Side-chain changes in a minibinder against a MarR family regulator

The surface covered by the binder was mostly helical, a mixture of nonpolar patches and charged side chains bordered by loops. It belonged to a MarR family transcriptional regulator from Marvinbryantia.

Target sequence: MVSYQIKRCIDGIAAKYGITGMQSRILTNLLYAEHTGQHVYHRDIEKLFGIRRSTVTSVVSHLEQNGYIVRKQAPGDARLKELVLKEKGRTVAQQMNCAIQEFDASLAGCLSDEEEKQLIAMLKTISQMLNGSSTTHPCRQIHEKQEDDILC

The binder was a 70-residue protein with three helices.

Starting sequence: GPSPPARLAEALSELIALVVASAPDPEDPEVIEFFALYAFIQMLNAPEGETAEQVRRRVDRRIEELRAAQ

No experiments lay behind this comparison, and all structures and effects on binding were computational predictions. Each mutant was made from the baseline, the best design up to that point, and judged against it. All changes were in the binder, and residues of the target are identified as such.

The first mutant carried A36S. In helix 2, A36 had rested against target F49. The change was predicted to help binding greatly, and the mutant became the baseline. S36 kept that contact and added a hydrogen bond to target R25. The binder also shifted, bringing I32 against target I51 and breaking the salt bridge from R7 to target E116. A hydroxyl probably suited this site because it could engage the arginine while remaining small enough to fit beside the aromatic ring.

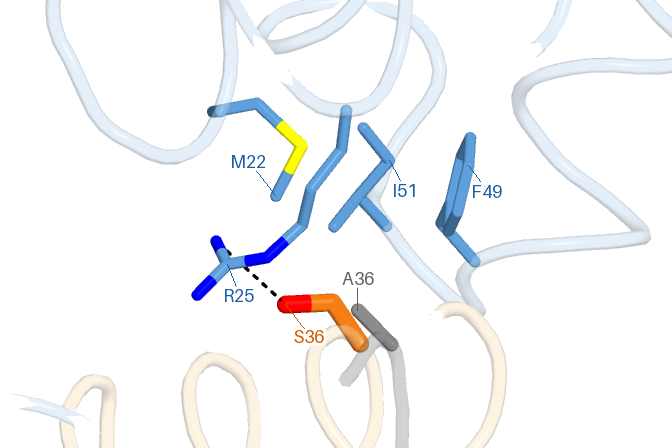
A36S is shown with the old side chain in gray, the new one in orange, and target M22, R25, F49 and I51 in blue. Here and below, any dashes link polar atoms that lie close in one sampled model; the description keeps to bonds found in a majority of the models.

L15A and L44E were made together. L15, in helix 1, had touched target V2 and made a backbone hydrogen bond to target S3, while L44, in helix 2, had lain against target Y32 and I100. According to the model, the pair likely diminished binding severely, and it was dropped. The binder could no longer be placed reliably. Shortening one leucine and charging the other may each have cost nonpolar packing.

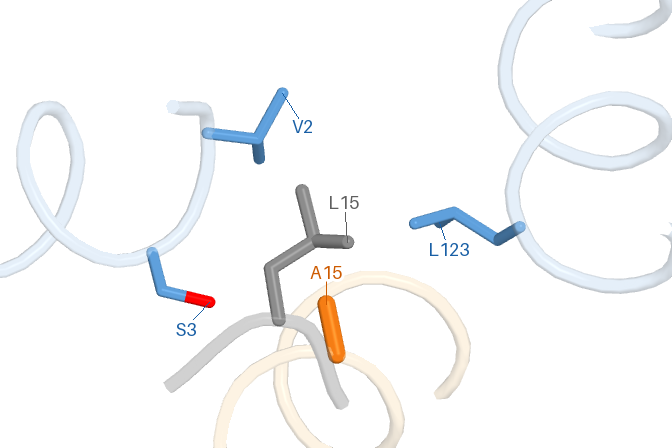
L15A is shown with target V2, S3 and L123.

L8R and A11M both fell in helix 1, where L8 had contacted target L107 and A11 had grazed target I120 and L123. Applied to the baseline, they strongly disfavored predicted binding and were not kept. No dependable arrangement of the complex emerged. A charge on this nonpolar patch was a plausible cause, although crowding by methionine could not be excluded.

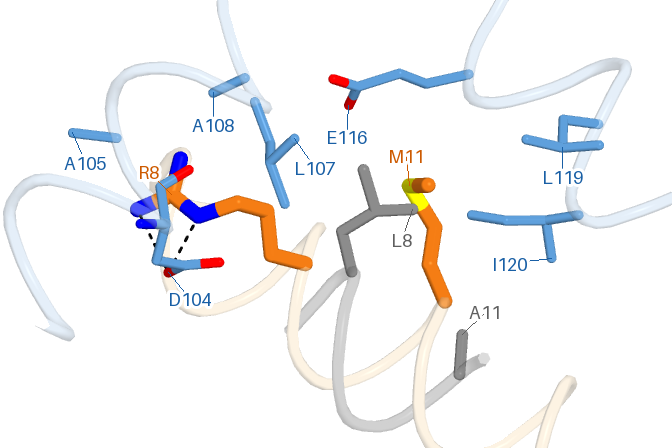
L8R and A11M appear with target residues including D104, L107, E116, L119 and I120.

I16L was paired with A39G. I16, in helix 1, had met target S3, and A39, in helix 2, had met target F49. For modelled binding, the pair was very harmful, so the baseline stayed. L16 found no lasting partner, and G39 only brushed target L48. The binder shifted, and E30 and F34 lost hold of target Y4. Glycine may have loosened helix 2, or leucine may have fitted less well than isoleucine.

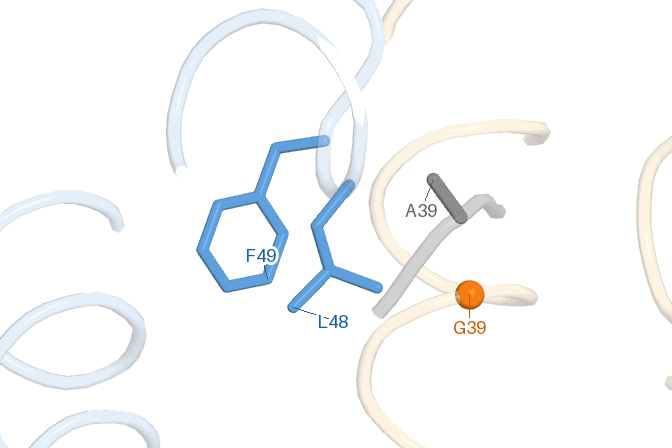
A39G is shown beside target L48 and F49.

The next mutant combined S3F and A9L. The binder's S3, in the N-terminal loop, had lacked a consistent partner, and A9, in helix 1, had made a backbone hydrogen bond to target D104. The pair helped predicted binding, and both changes entered the baseline. F3 lay against target T28, L31, Y32 and N97, and neighboring P2 gained target Y32, H35 and T36. L9 kept the backbone bond and reached target I10. Both larger side chains probably buried more surface, but their contributions were not separated.

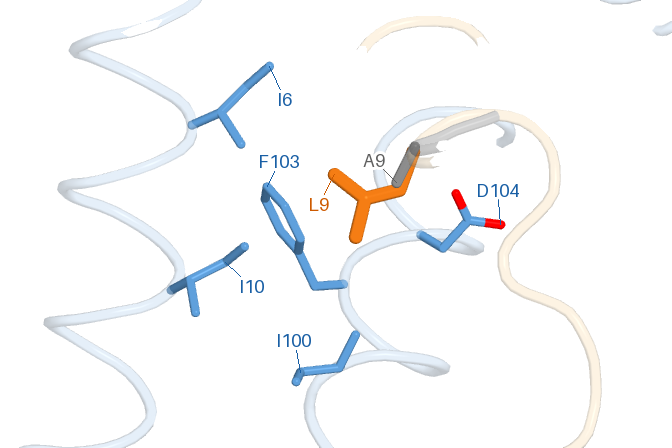
A9L is shown with target I6, I10, I100, F103 and D104.

L18F came with E65K. L18, in helix 1, had leaned on target L130, while E65, in helix 3, had skimmed target L130 and N131. The model suggested little or no effect on binding, and neither change was kept. F18 still met target L130, and K65 just reached target N131. Neither the ring nor the reversed charge seemed to find anything new to engage.

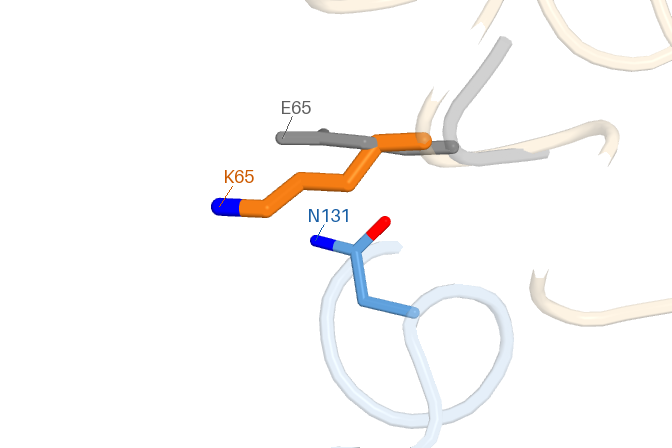
E65K is shown beside target N131.

F35R replaced a helix 2 ring that had covered target F49 and G50. On the baseline, it was computed to be binding-neutral and was not adopted. R35 still touched target G50 and formed a hydrogen bond to the backbone of target L48, while R56 lost its bond to the backbone of target K47. Gains and losses may have balanced.

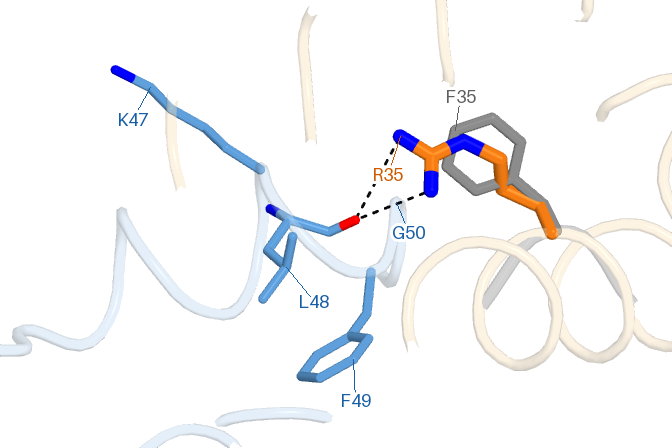
F35R appears with target K47, L48, F49 and G50.

A6G was combined with F40W. A6, in the N-terminal loop, had touched target D104, and F40, in helix 2, had sat among target R25, T28 and I100. For predicted binding, the pair was inconsequential, leaving the baseline in place. W40 reached target I10 and F49 and hydrogen-bonded to target T28, whereas G6 hardly met target D104. The site apparently had room for a larger ring, though losses elsewhere could have masked a benefit.

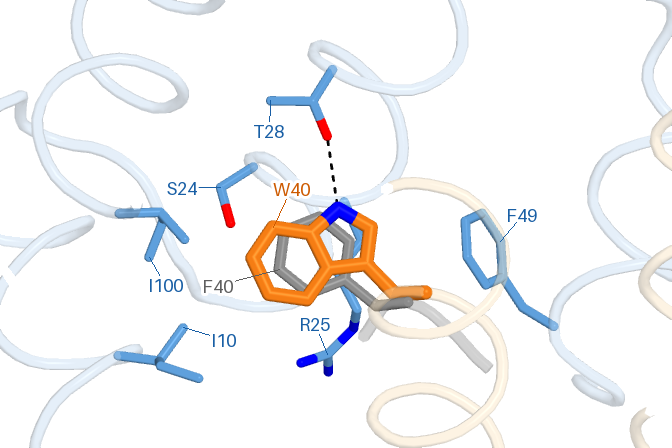
F40W is shown among target I10, S24, R25, T28, F49 and I100.

A6E changed the same alanine beside target D104. It made no appreciable difference to modelled binding and was left out. E6 kept only a glancing contact with that aspartate. A loop position may have allowed the two acids to stay far enough apart to limit repulsion.

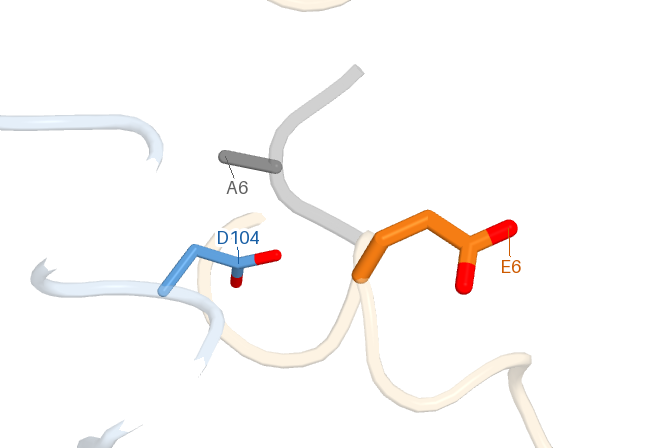
A6E is shown near target D104, with the old binder overlaid on the new pose.

I16T and E30Y followed. I16 had contacted target S3 and I6, and E30, in helix 2, had touched and hydrogen-bonded to target Y4. By the model's account, binding was likely unaffected, and the baseline stood. T16 retained only a backbone hydrogen bond to target S3, and Y30 scarcely reached target Y4. New packing of L9 against target F103 and D104 may have compensated.

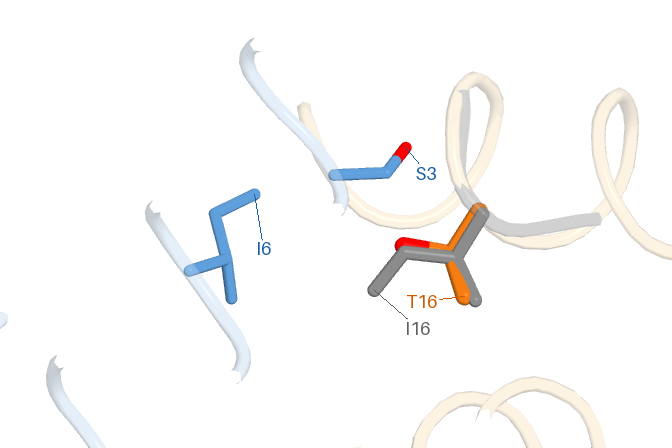
I16T is shown with target S3 and I6.

F35R was then paired with A69L. F35 had lain over target F49 and G50, and A69, in helix 3, against target L130. Added to the baseline, the pair was neutral for predicted binding and was not retained. R35 again bonded to the backbone of target L48 as R56 lost its own backbone partner. L69 touched target L130 and N131, but extra contact so near the binder's end apparently counted for little.

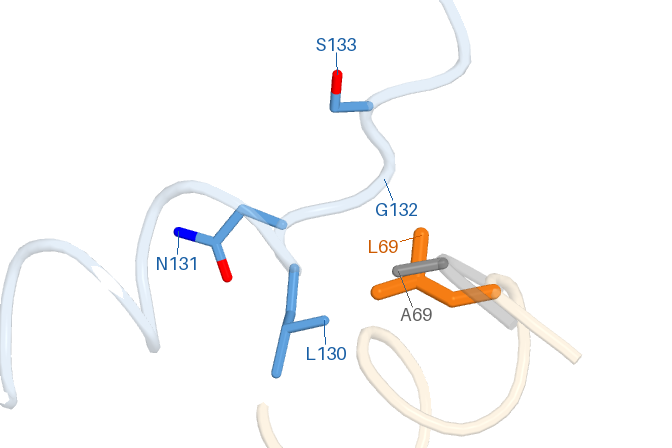
A69L appears with target L130, N131, G132 and S133.

P4R altered an N-terminal loop residue that had met target Q101 through packing and a backbone hydrogen bond. For computed binding, the change was immaterial, and the baseline kept its proline. R4 preserved both interactions, which suggested that neither depended on the proline ring.

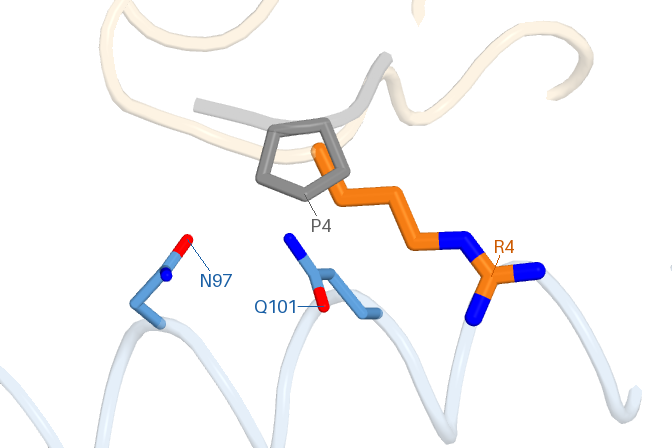
P4R is shown with target N97 and Q101.

A39R replaced an alanine that, in this baseline, had lightly touched target L48 and F49. It was predicted to hurt binding and was set aside. R39 pressed against both residues and hydrogen-bonded to the backbones of target K47 and L48. However, F35 lost target F49 and G50, and V55 lost target L48. The long side chain probably made its contacts at the expense of its neighbors' packing.

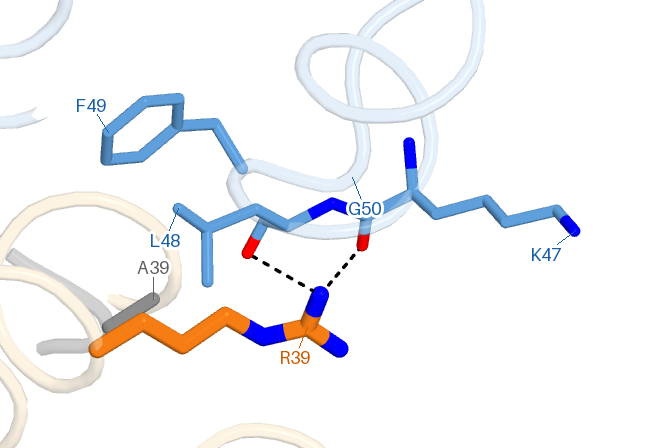
A39R is shown beside target K47, L48, F49 and G50.

R7M was made with F40R. R7, in helix 1, had formed a backbone hydrogen bond to target D104, and F40 had rested on target R25, T28 and I100. The model indicated that the pair likely diminished binding sharply, and it was discarded. No trustworthy placement of the binder was obtained. Putting arginine beside target R25 could have caused repulsion and sacrificed aromatic packing, although R7M may also have contributed.

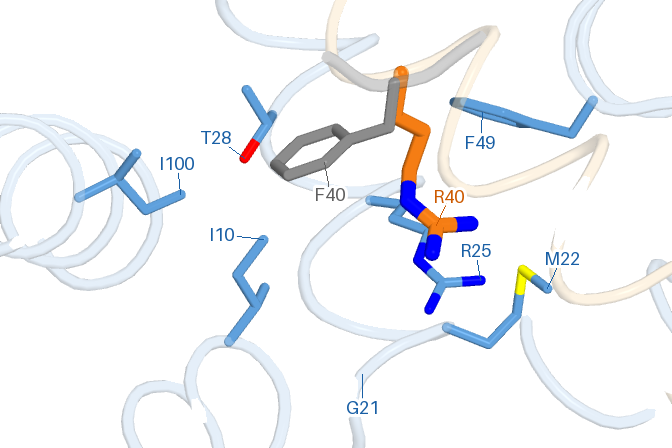
F40R is overlaid on the earlier design's pose, with target residues including I10, R25, T28, F49 and I100.

E33D and F40E both lay in helix 2. E33 had formed salt bridges with target K7 and R25, close to the like charge of target D11, and F40 had occupied its site by target R25, T28 and I100. Applied to the baseline, the pair disfavored modelled binding and was not kept. D33 preserved the glutamate's contacts. E40 gained a salt bridge to target R25 and a hydrogen bond to target T28 but lost target I100. Those polar bonds probably did not repay the loss of the ring and the cost of drawing a charge out of water.

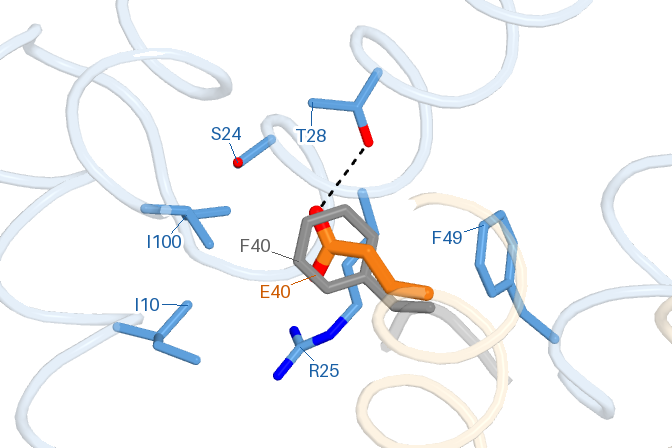
F40E is shown among target I10, S24, R25, T28, F49 and I100.

E33D was next combined with E50D. E33 had bridged target K7 and R25, while E50, in the loop after helix 2, had made a backbone hydrogen bond to target Y32. For predicted binding, the pair was beneficial, and this mutant became the baseline. D33 kept the same partners, D50 made its backbone bond to target Q38 instead, and E27 gained a salt bridge to target R52. The shorter acids may have let the binder settle more favorably, but the contacts did not show which change mattered. The result did point to F40E as the likelier liability in the preceding mutant.

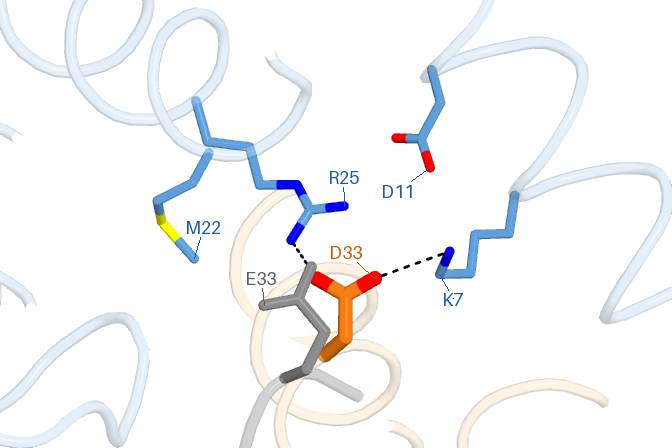
E33D appears with target K7, D11, M22 and R25.

F3S and S36A restored the starting residues at their positions. F3 had contacted target L31, Y32, H35 and N97, and S36 had touched target F49 and hydrogen-bonded to target R25. Together the changes hurt computed binding, and the baseline was retained. The binder's S3 had no stable partner, P2 lost target Y32, H35 and T36, and A36 kept only target F49. Both the released loop and the missing hydrogen bond plausibly contributed.

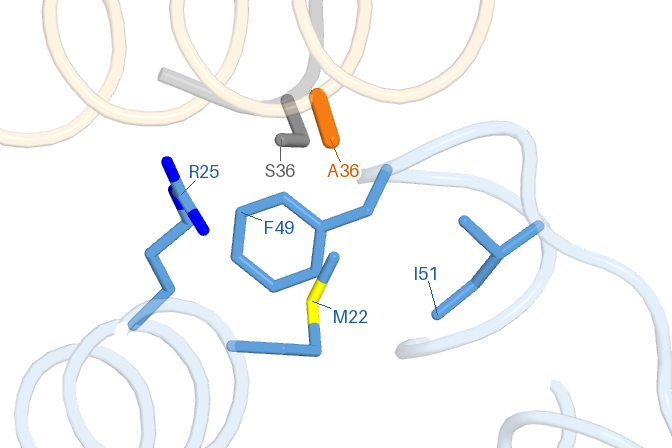
S36A is shown with target M22, R25, F49 and I51.

F34L replaced a helix 2 ring that had spanned target S3, Y4 and K7. According to the model, it likely left binding about the same, and it was not carried forward. L34 touched only target K7, suggesting that the ring's wider reach had added little.

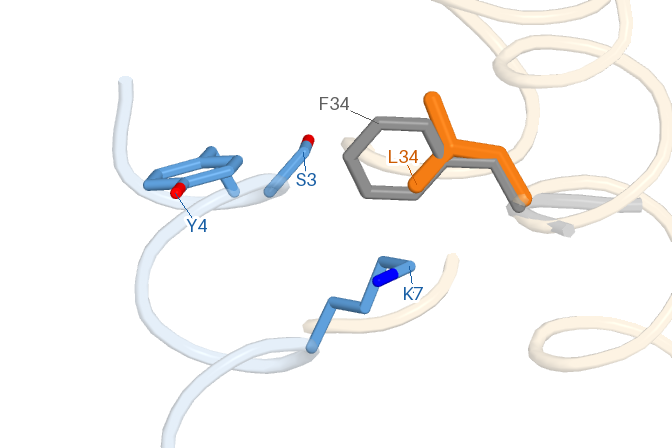
F34L is shown beside target S3, Y4 and K7.

The best design overall was the baseline established by E33D and E50D, which also carried S3F, A9L and A36S. It was predicted to bind far better than the start, and its interface was modelled with confidence.

Final sequence: GPFPPARLLEALSELIALVVASAPDPEDPEVIDFFSLYAFIQMLNAPEGDTAEQVRRRVDRRIEELRAAQ

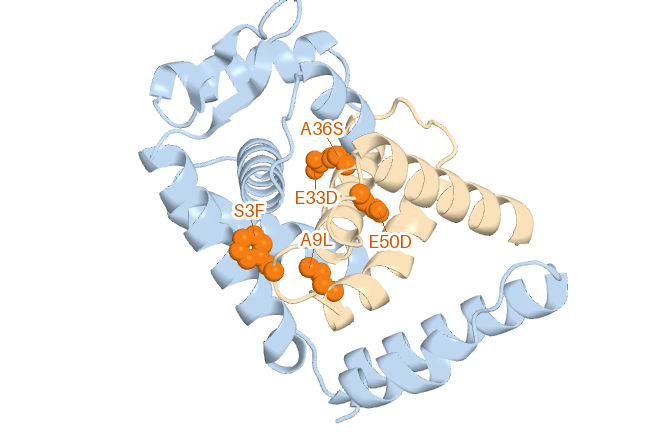
The whole final complex is shown with the target in pale blue, the binder in pale orange, and side chains that differ from the start as orange spheres.

The predictions favored a binder whose helix 2 fitted closely around target R25 and F49. The clearest preference was for serine over alanine at binder position 36, within hydrogen-bonding reach of the arginine. The better designs also held a small alanine at 39, an aromatic ring at 40, and an acid at 33 between target K7 and R25. Around that center, they kept leucines at 8, 15 and 44 against nonpolar target side chains. Phenylalanine at 3 with leucine at 9 was favored as a pair, as were aspartates at 33 and 50. Positions 4, 6, 18, 30, 34, 35, 65 and 69 tolerated the replacements tried without a clear gain.

The predictions argued against arginine at 39 and, on the less direct evidence of paired changes, against glycine at 39, alanine at 15, and charges at 8, 40 or 44. On this surface, an added polar bond was favored where it left the surrounding nonpolar packing intact, and brought no predicted benefit where it displaced that packing.